# Binder variants against High-affinity branched-chain amino acid transport ATP-binding protein

Target, High-affinity branched-chain amino acid transport ATP-binding protein: MRQASIRQAGPQLEVRNLEVRYNGIQALHGVSFKVNRGEIVTLIGANGAGKSSILRAISGLIRFTGDIVFDGSDLGPIPAHSIVGLGIAHVPEGRGIFGNLTVQENLHLATWQRQGKGEVEADYDRVFALFPRLKERRQQPAGTLSGGEQQMLAVGRALMSRGRLLLLDEPSMGLAPRLVQEIFRIIEDINRTGTTILLVEQNANMALRIAHRAYVLETGRVVLAGTGLELSDNPRIKEAYLGA

Starting minibinder: GEREEIERLKREGLREFMEAVAKLIEENASSEEKNEKFEQFREKADEMMESRGPELGDFFFNLLVLFQLIFH

All structures and binding effects were predicted by computation, and none was measured experimentally.

## Step 1. N28M and F61Y

The binder mutations N28M and F61Y left predicted affinity essentially unchanged. Loop position 28 made no persistent target contact with either side chain. On helix 3, F61 had rested against target R56, L61 and I62, and the tyrosine retained R56 and I62, suggesting that one ring largely substituted for the other. The starting design remained the incumbent, or best design so far.

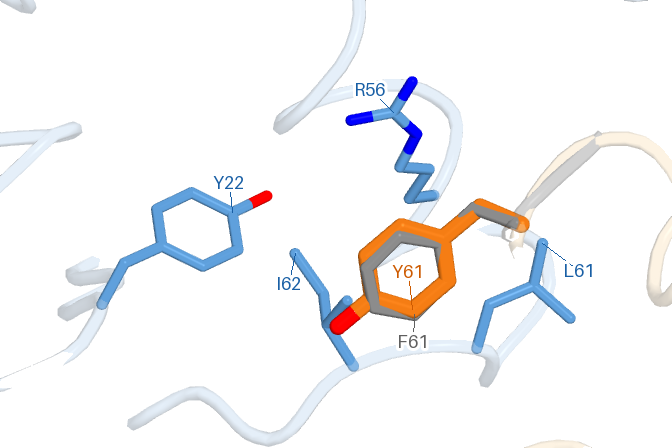
F61Y beside target Y22, R56, L61 and I62, with the old side chain in gray, the new in orange and target residues in blue. Only one of the repeated predictions is pictured each time, with dashes for its possible hydrogen bonds; the description keeps to bonds found in a majority of the models.

## Step 2. N28I and N35L

With N28I and N35L, the design was far less likely to bind, by the model, and was discarded. Binder N35, on helix 2, had lain against target H81 and hydrogen-bonded to it. Leucine cannot form that side-chain bond, a plausible cost, but the variant could not be placed reliably and N28I may also have contributed.

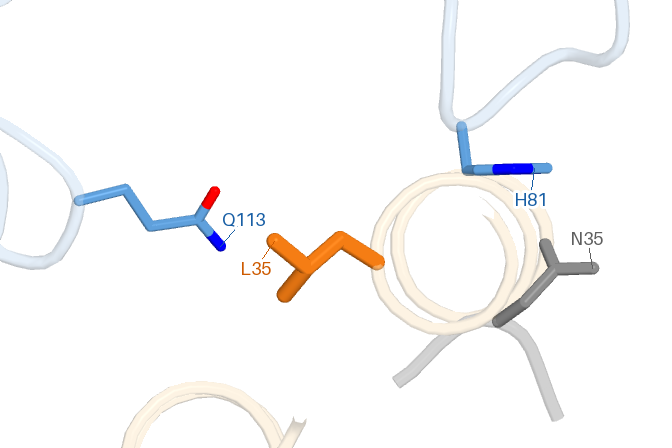
N35L near target H81 and Q113, with the variant superimposed on the earlier design's pose.

## Step 3. I25V and I70P

I25V with I70P lowered predicted affinity sharply, and the incumbent stood. Binder I25, on helix 1, had contacted target W112, while I70, on helix 3, had met target F98 and L109. The variant's binding geometry was uncertain. Proline lacks the backbone NH needed for helical hydrogen bonding and may have distorted the helix end, while valine shortened a hydrophobic side chain.

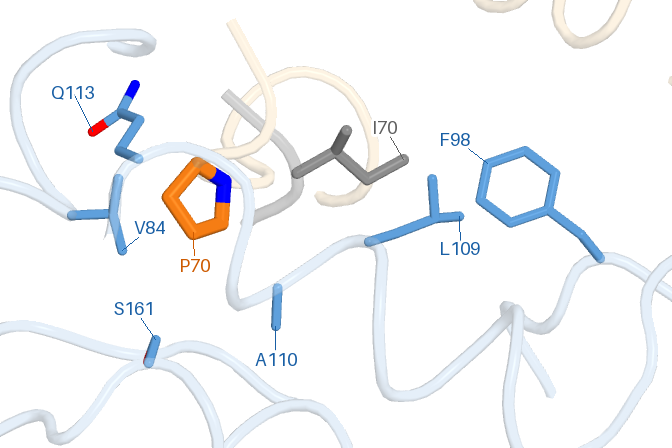
I70P with target F98, L109, A110 and Q113.

## Step 4. R42N and Q68N

After R42N and Q68N, predicted affinity was lower, and neither was kept. Binder R42, on helix 2, had leaned on target L61, which asparagine scarcely reached. On helix 3, Q68 had hydrogen-bonded to the target backbone at S59 and A80 and touched V84. The shorter N68 bonded to the backbone of A80 and H81 instead, so glutamine's reach may have mattered.

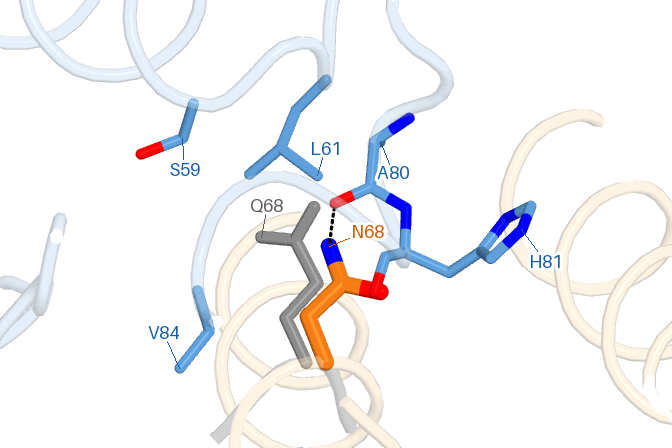
Q68N among target S59, A80, H81 and V84.

## Step 5. M49E and F61Y

Combining M49E with F61Y gave higher predicted affinity and a new incumbent. On binder helix 2, E49 lay against target Y22 as methionine had, while Y61 again contacted target R56 and I62 but not L61. Binder H72 additionally reached target G85. The neutral result of step 1 hinted at a role for M49E, but neither mutation was tested alone and these contacts offered no clear explanation.

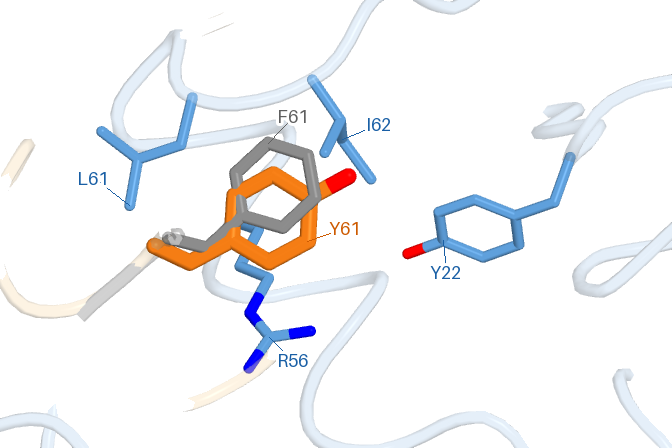
F61Y alongside target Y22, R56, L61 and I62.

## Step 6. D46Q and D58I

D46Q and D58I made the design more likely to bind, by the model, and both were carried forward. On helix 2, D46Q gave up a salt bridge to target R63 and only grazed target R21, Y22 and N23. On helix 3, D58 had paired with target R56 but also sat near the like-charged target E93. Isoleucine packed against E93, and binder E49 took over the bridge to R56. Removing repulsion while keeping R56 paired may explain the gain.

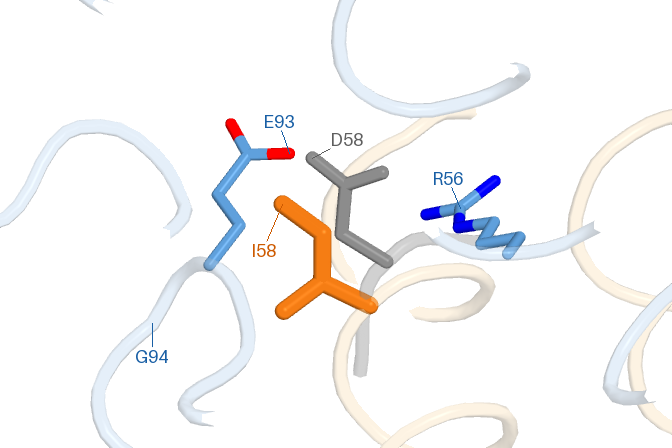
D58I with target R56, E93 and G94.

## Step 7. Y61A and H72D

The pair Y61A and H72D had much lower predicted affinity and was dropped. In the incumbent, Y61 had spanned target R56, L61 and I62, whereas alanine kept only a marginal contact with L61. The binder's terminal H72 had rested on target V84 and G85, which aspartate merely brushed. Both rings were lost together, so either change could have been responsible.

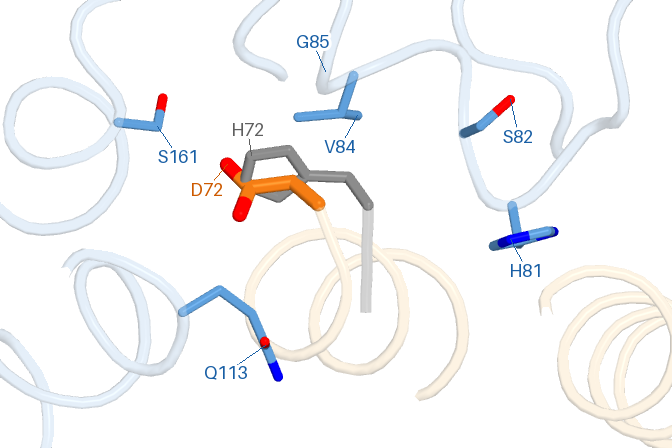
H72D near target V84, G85 and S161.

## Step 8. N62K and L69Y

Introducing N62K and L69Y on helix 3 lowered predicted affinity, leaving the incumbent in place. Binder N62 had contacted target P92 and G96 and hydrogen-bonded to the backbone of E93. Lysine kept G96 but shifted to target F98 and the I97 backbone. Y69 preserved leucine's contacts with target A110 and R157 and added L109. The new contacts apparently did not make up for the lost ones or the added bulk.

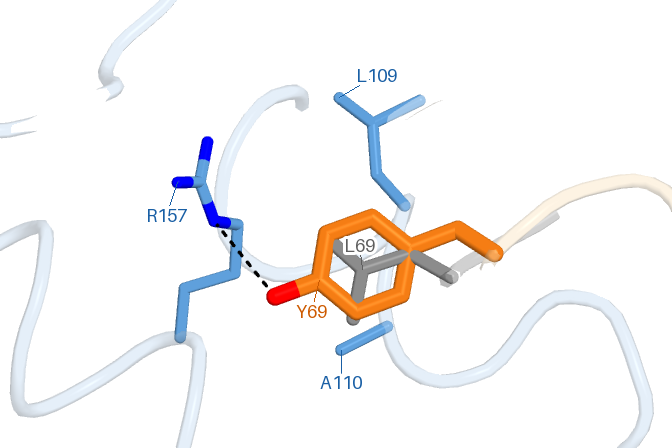
L69Y against target L109, A110 and R157.

## Step 9. L66I and F71L

With L66I and F71L, both on helix 3, predicted affinity was higher, and the variant became the incumbent. Binder L66 had touched target F98 and L109, and isoleucine retained only F98. Position 71 skimmed target H81 and Q113 before and after, while binder H72 gained a contact with Q113. The helix end may have settled more favorably, although the contacts explained little.

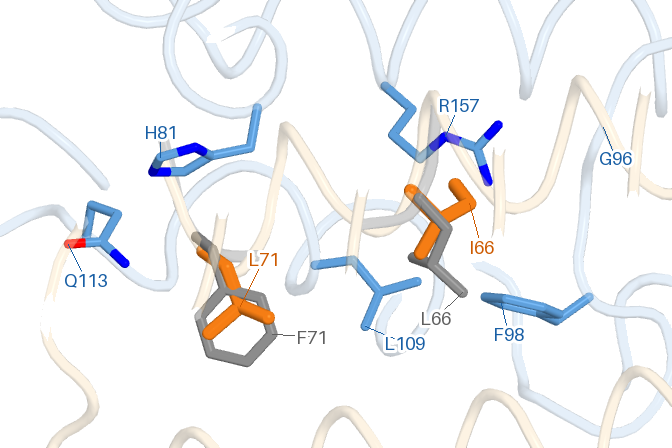
L66I and F71L with target H81, F98, L109 and Q113.

## Step 10. Y61D and V65F

Y61D and V65F made binding far less likely, by the model, and were not retained. Binder D61 formed a salt bridge with target R56 and still touched L61, but lost I62. On helix 3, V65 had contacted target L61 and P92, whereas phenylalanine met V84, H90 and P92. The charge pair may have been a poor replacement for aromatic packing, or the ring at binder position 65 may have crowded the interface.

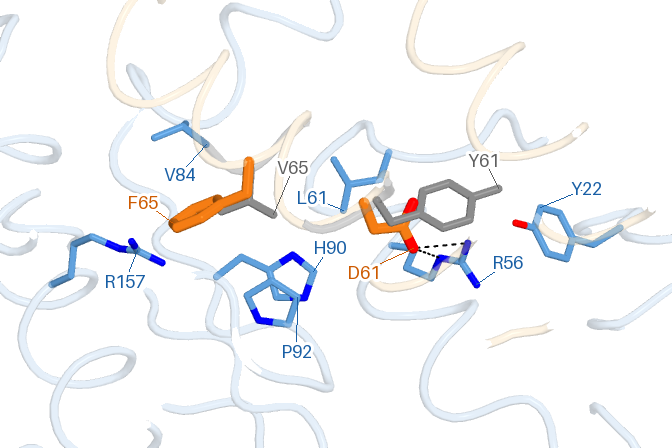
V65F and Y61D among target R56, L61, V84, H90 and P92.

## Step 11. R42H and L64V

For R42H with L64V, predicted affinity fell far below that of the incumbent, which was kept. Binder R42 had hydrogen-bonded to the backbone of target G60 and lain along L61 and the like-charged R63. Histidine engaged only L61, through packing and a backbone hydrogen bond. On helix 3, L64 had also packed against target L61, which valine hardly reached. Thinner coverage of this target loop was a plausible cause.

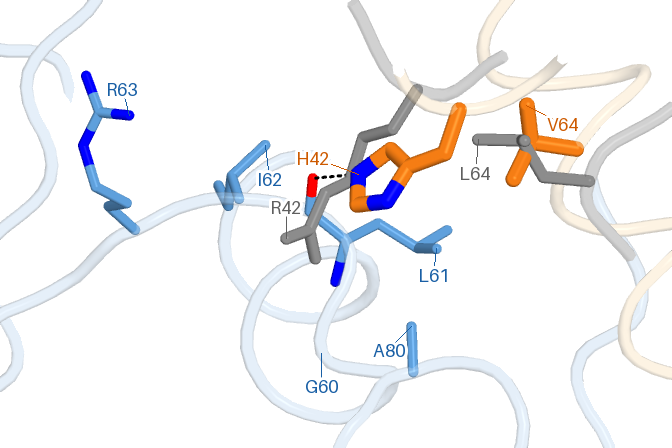
R42H and L64V beside target G60, L61 and R63.

## Step 12. Y61W and L64K

The variant carrying Y61W and L64K was much less likely to bind, by the model, and was set aside. Both original binder residues had contacted target L61, and no dependable arrangement emerged for their replacements. Lysine would bring a charge to a hydrophobic contact, and tryptophan might not fit the space occupied by tyrosine.

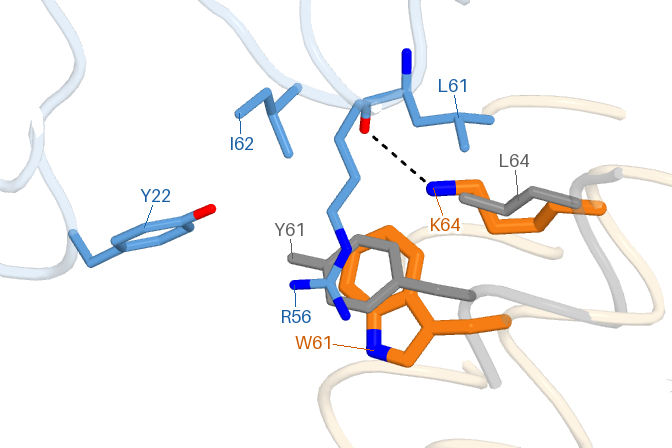
Y61W and L64K with target Y22, R56, L61 and I62.

## Step 13. E50V and L69Q

E50V and L69Q yielded lower predicted affinity and were not adopted. On helix 2, E50 had contacted target N23 and hydrogen-bonded to its backbone, while valine made only glancing contact. Binder Q69 gained a hydrogen bond to target R157 but lost leucine's packing against A110 and R157. The new bond seemingly did not offset the combined losses.

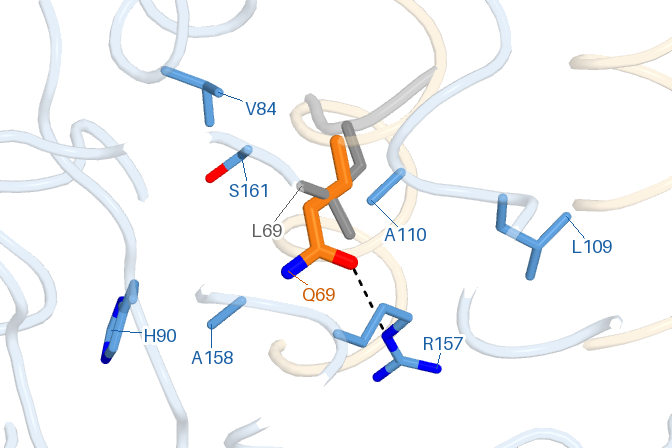
L69Q near target L109, A110, R157 and A158.

## Step 14. Q46I and L64W

Q46I together with L64W reduced predicted affinity greatly, so the incumbent was unchanged. Binder position 46 stayed peripheral, grazing target L61 in place of Y22 and N23. W64 extended beyond target L61 to S59 and G60, while binder K34 and N35 lost contacts with target P79, A80 and H81. The bulky indole may have shifted helix 2 away from that patch.

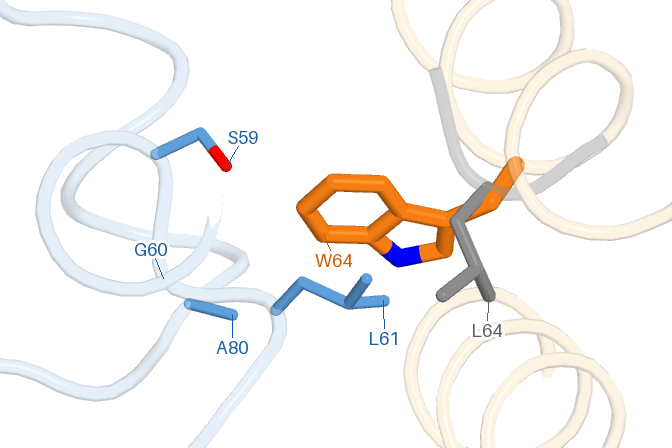
L64W against target S59, G60, L61 and A80.

## Step 15. R42E and L64F

With R42E and L64F, binding was far less likely, by the model, and the pair was rejected. The predicted complex was too uncertain to assign contacts. Glutamate might have complemented target R63, but could not donate arginine's hydrogen bond to the target G60 backbone. Phenylalanine may also have fitted less well than leucine against target L61.

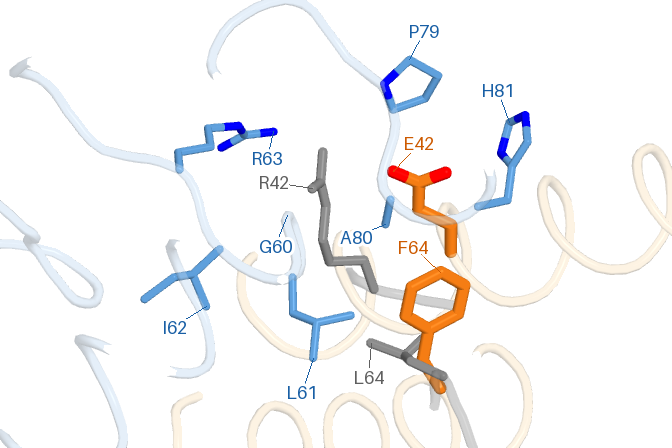
R42E and L64F near target G60, L61, R63 and A80.

## Step 16. I25N and N62M

I25N and N62M lowered predicted affinity and were not carried forward. Binder N25 largely lost isoleucine's hydrophobic contact with target W112. M62 still touched target G96 but gave up P92 and the hydrogen bond to the E93 backbone. Each mutation reversed the polarity of a contacting side chain, and either could account for the decline.

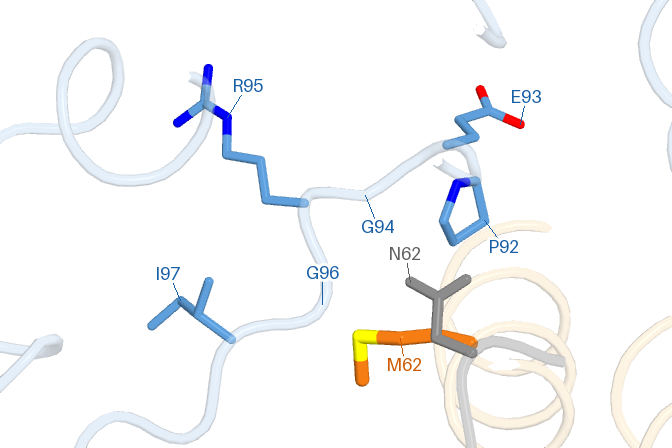
N62M beside target P92, E93 and G96.

## Overall best design and interface preferences

The incumbent from step 9 was the best design overall. It carried D46Q, M49E, D58I, F61Y, L66I and F71L, had a confidently modelled interface, and showed much higher predicted affinity than the starting design.

Final sequence: GEREEIERLKREGLREFMEAVAKLIEENASSEEKNEKFEQFREKAQEMEESRGPELGIFFYNLLVIFQLILH

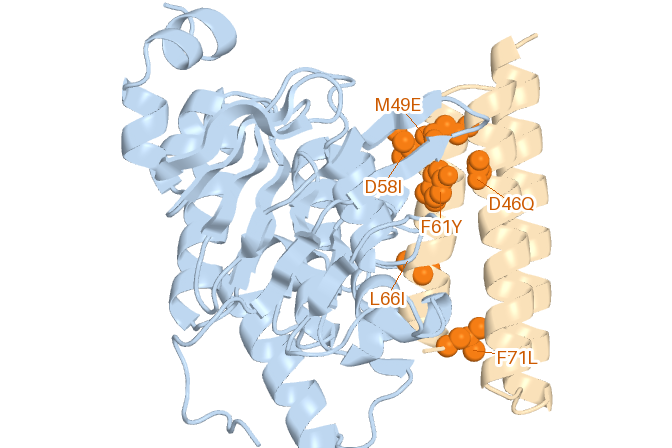
The whole final complex, with the target in pale blue, the binder in pale orange and side chains that differ from the start as orange spheres.

Because mutations came in pairs, preferences at single positions remained inferences. The predictions favored a largely hydrophobic face on binder helix 3. It comprised tyrosine or phenylalanine at position 61 against target R56, L61 and I62, leucine at 64 and valine at 65 against target L61, and leucine at 69 against target A110 and R157. Binder I66 and I70, with I25 from helix 1, covered target F98, L109 and W112.

Around this face, the favored designs used binder R42, N62 and Q68 to hydrogen-bond to the target backbone at G60, at E93, and at S59 and A80, respectively. Binder N35 and E50 added backbone bonds at target A80 and N23. An acidic residue at binder position 49 paired with target R56, and a nonpolar one at 58 sat beside target E93.

The predictions argued most consistently against replacing binder L64, since every variant with a smaller, aromatic or charged residue there fared far worse. They also disfavored variants with alanine, aspartate or tryptophan at binder position 61, tyrosine or glutamine at 69, proline at 70, or substitutions of binder N35, R42, N62 or Q68. Overall, they favored preserving close hydrophobic packing and existing backbone hydrogen bonds over trading them for extra bulk or a new polar contact.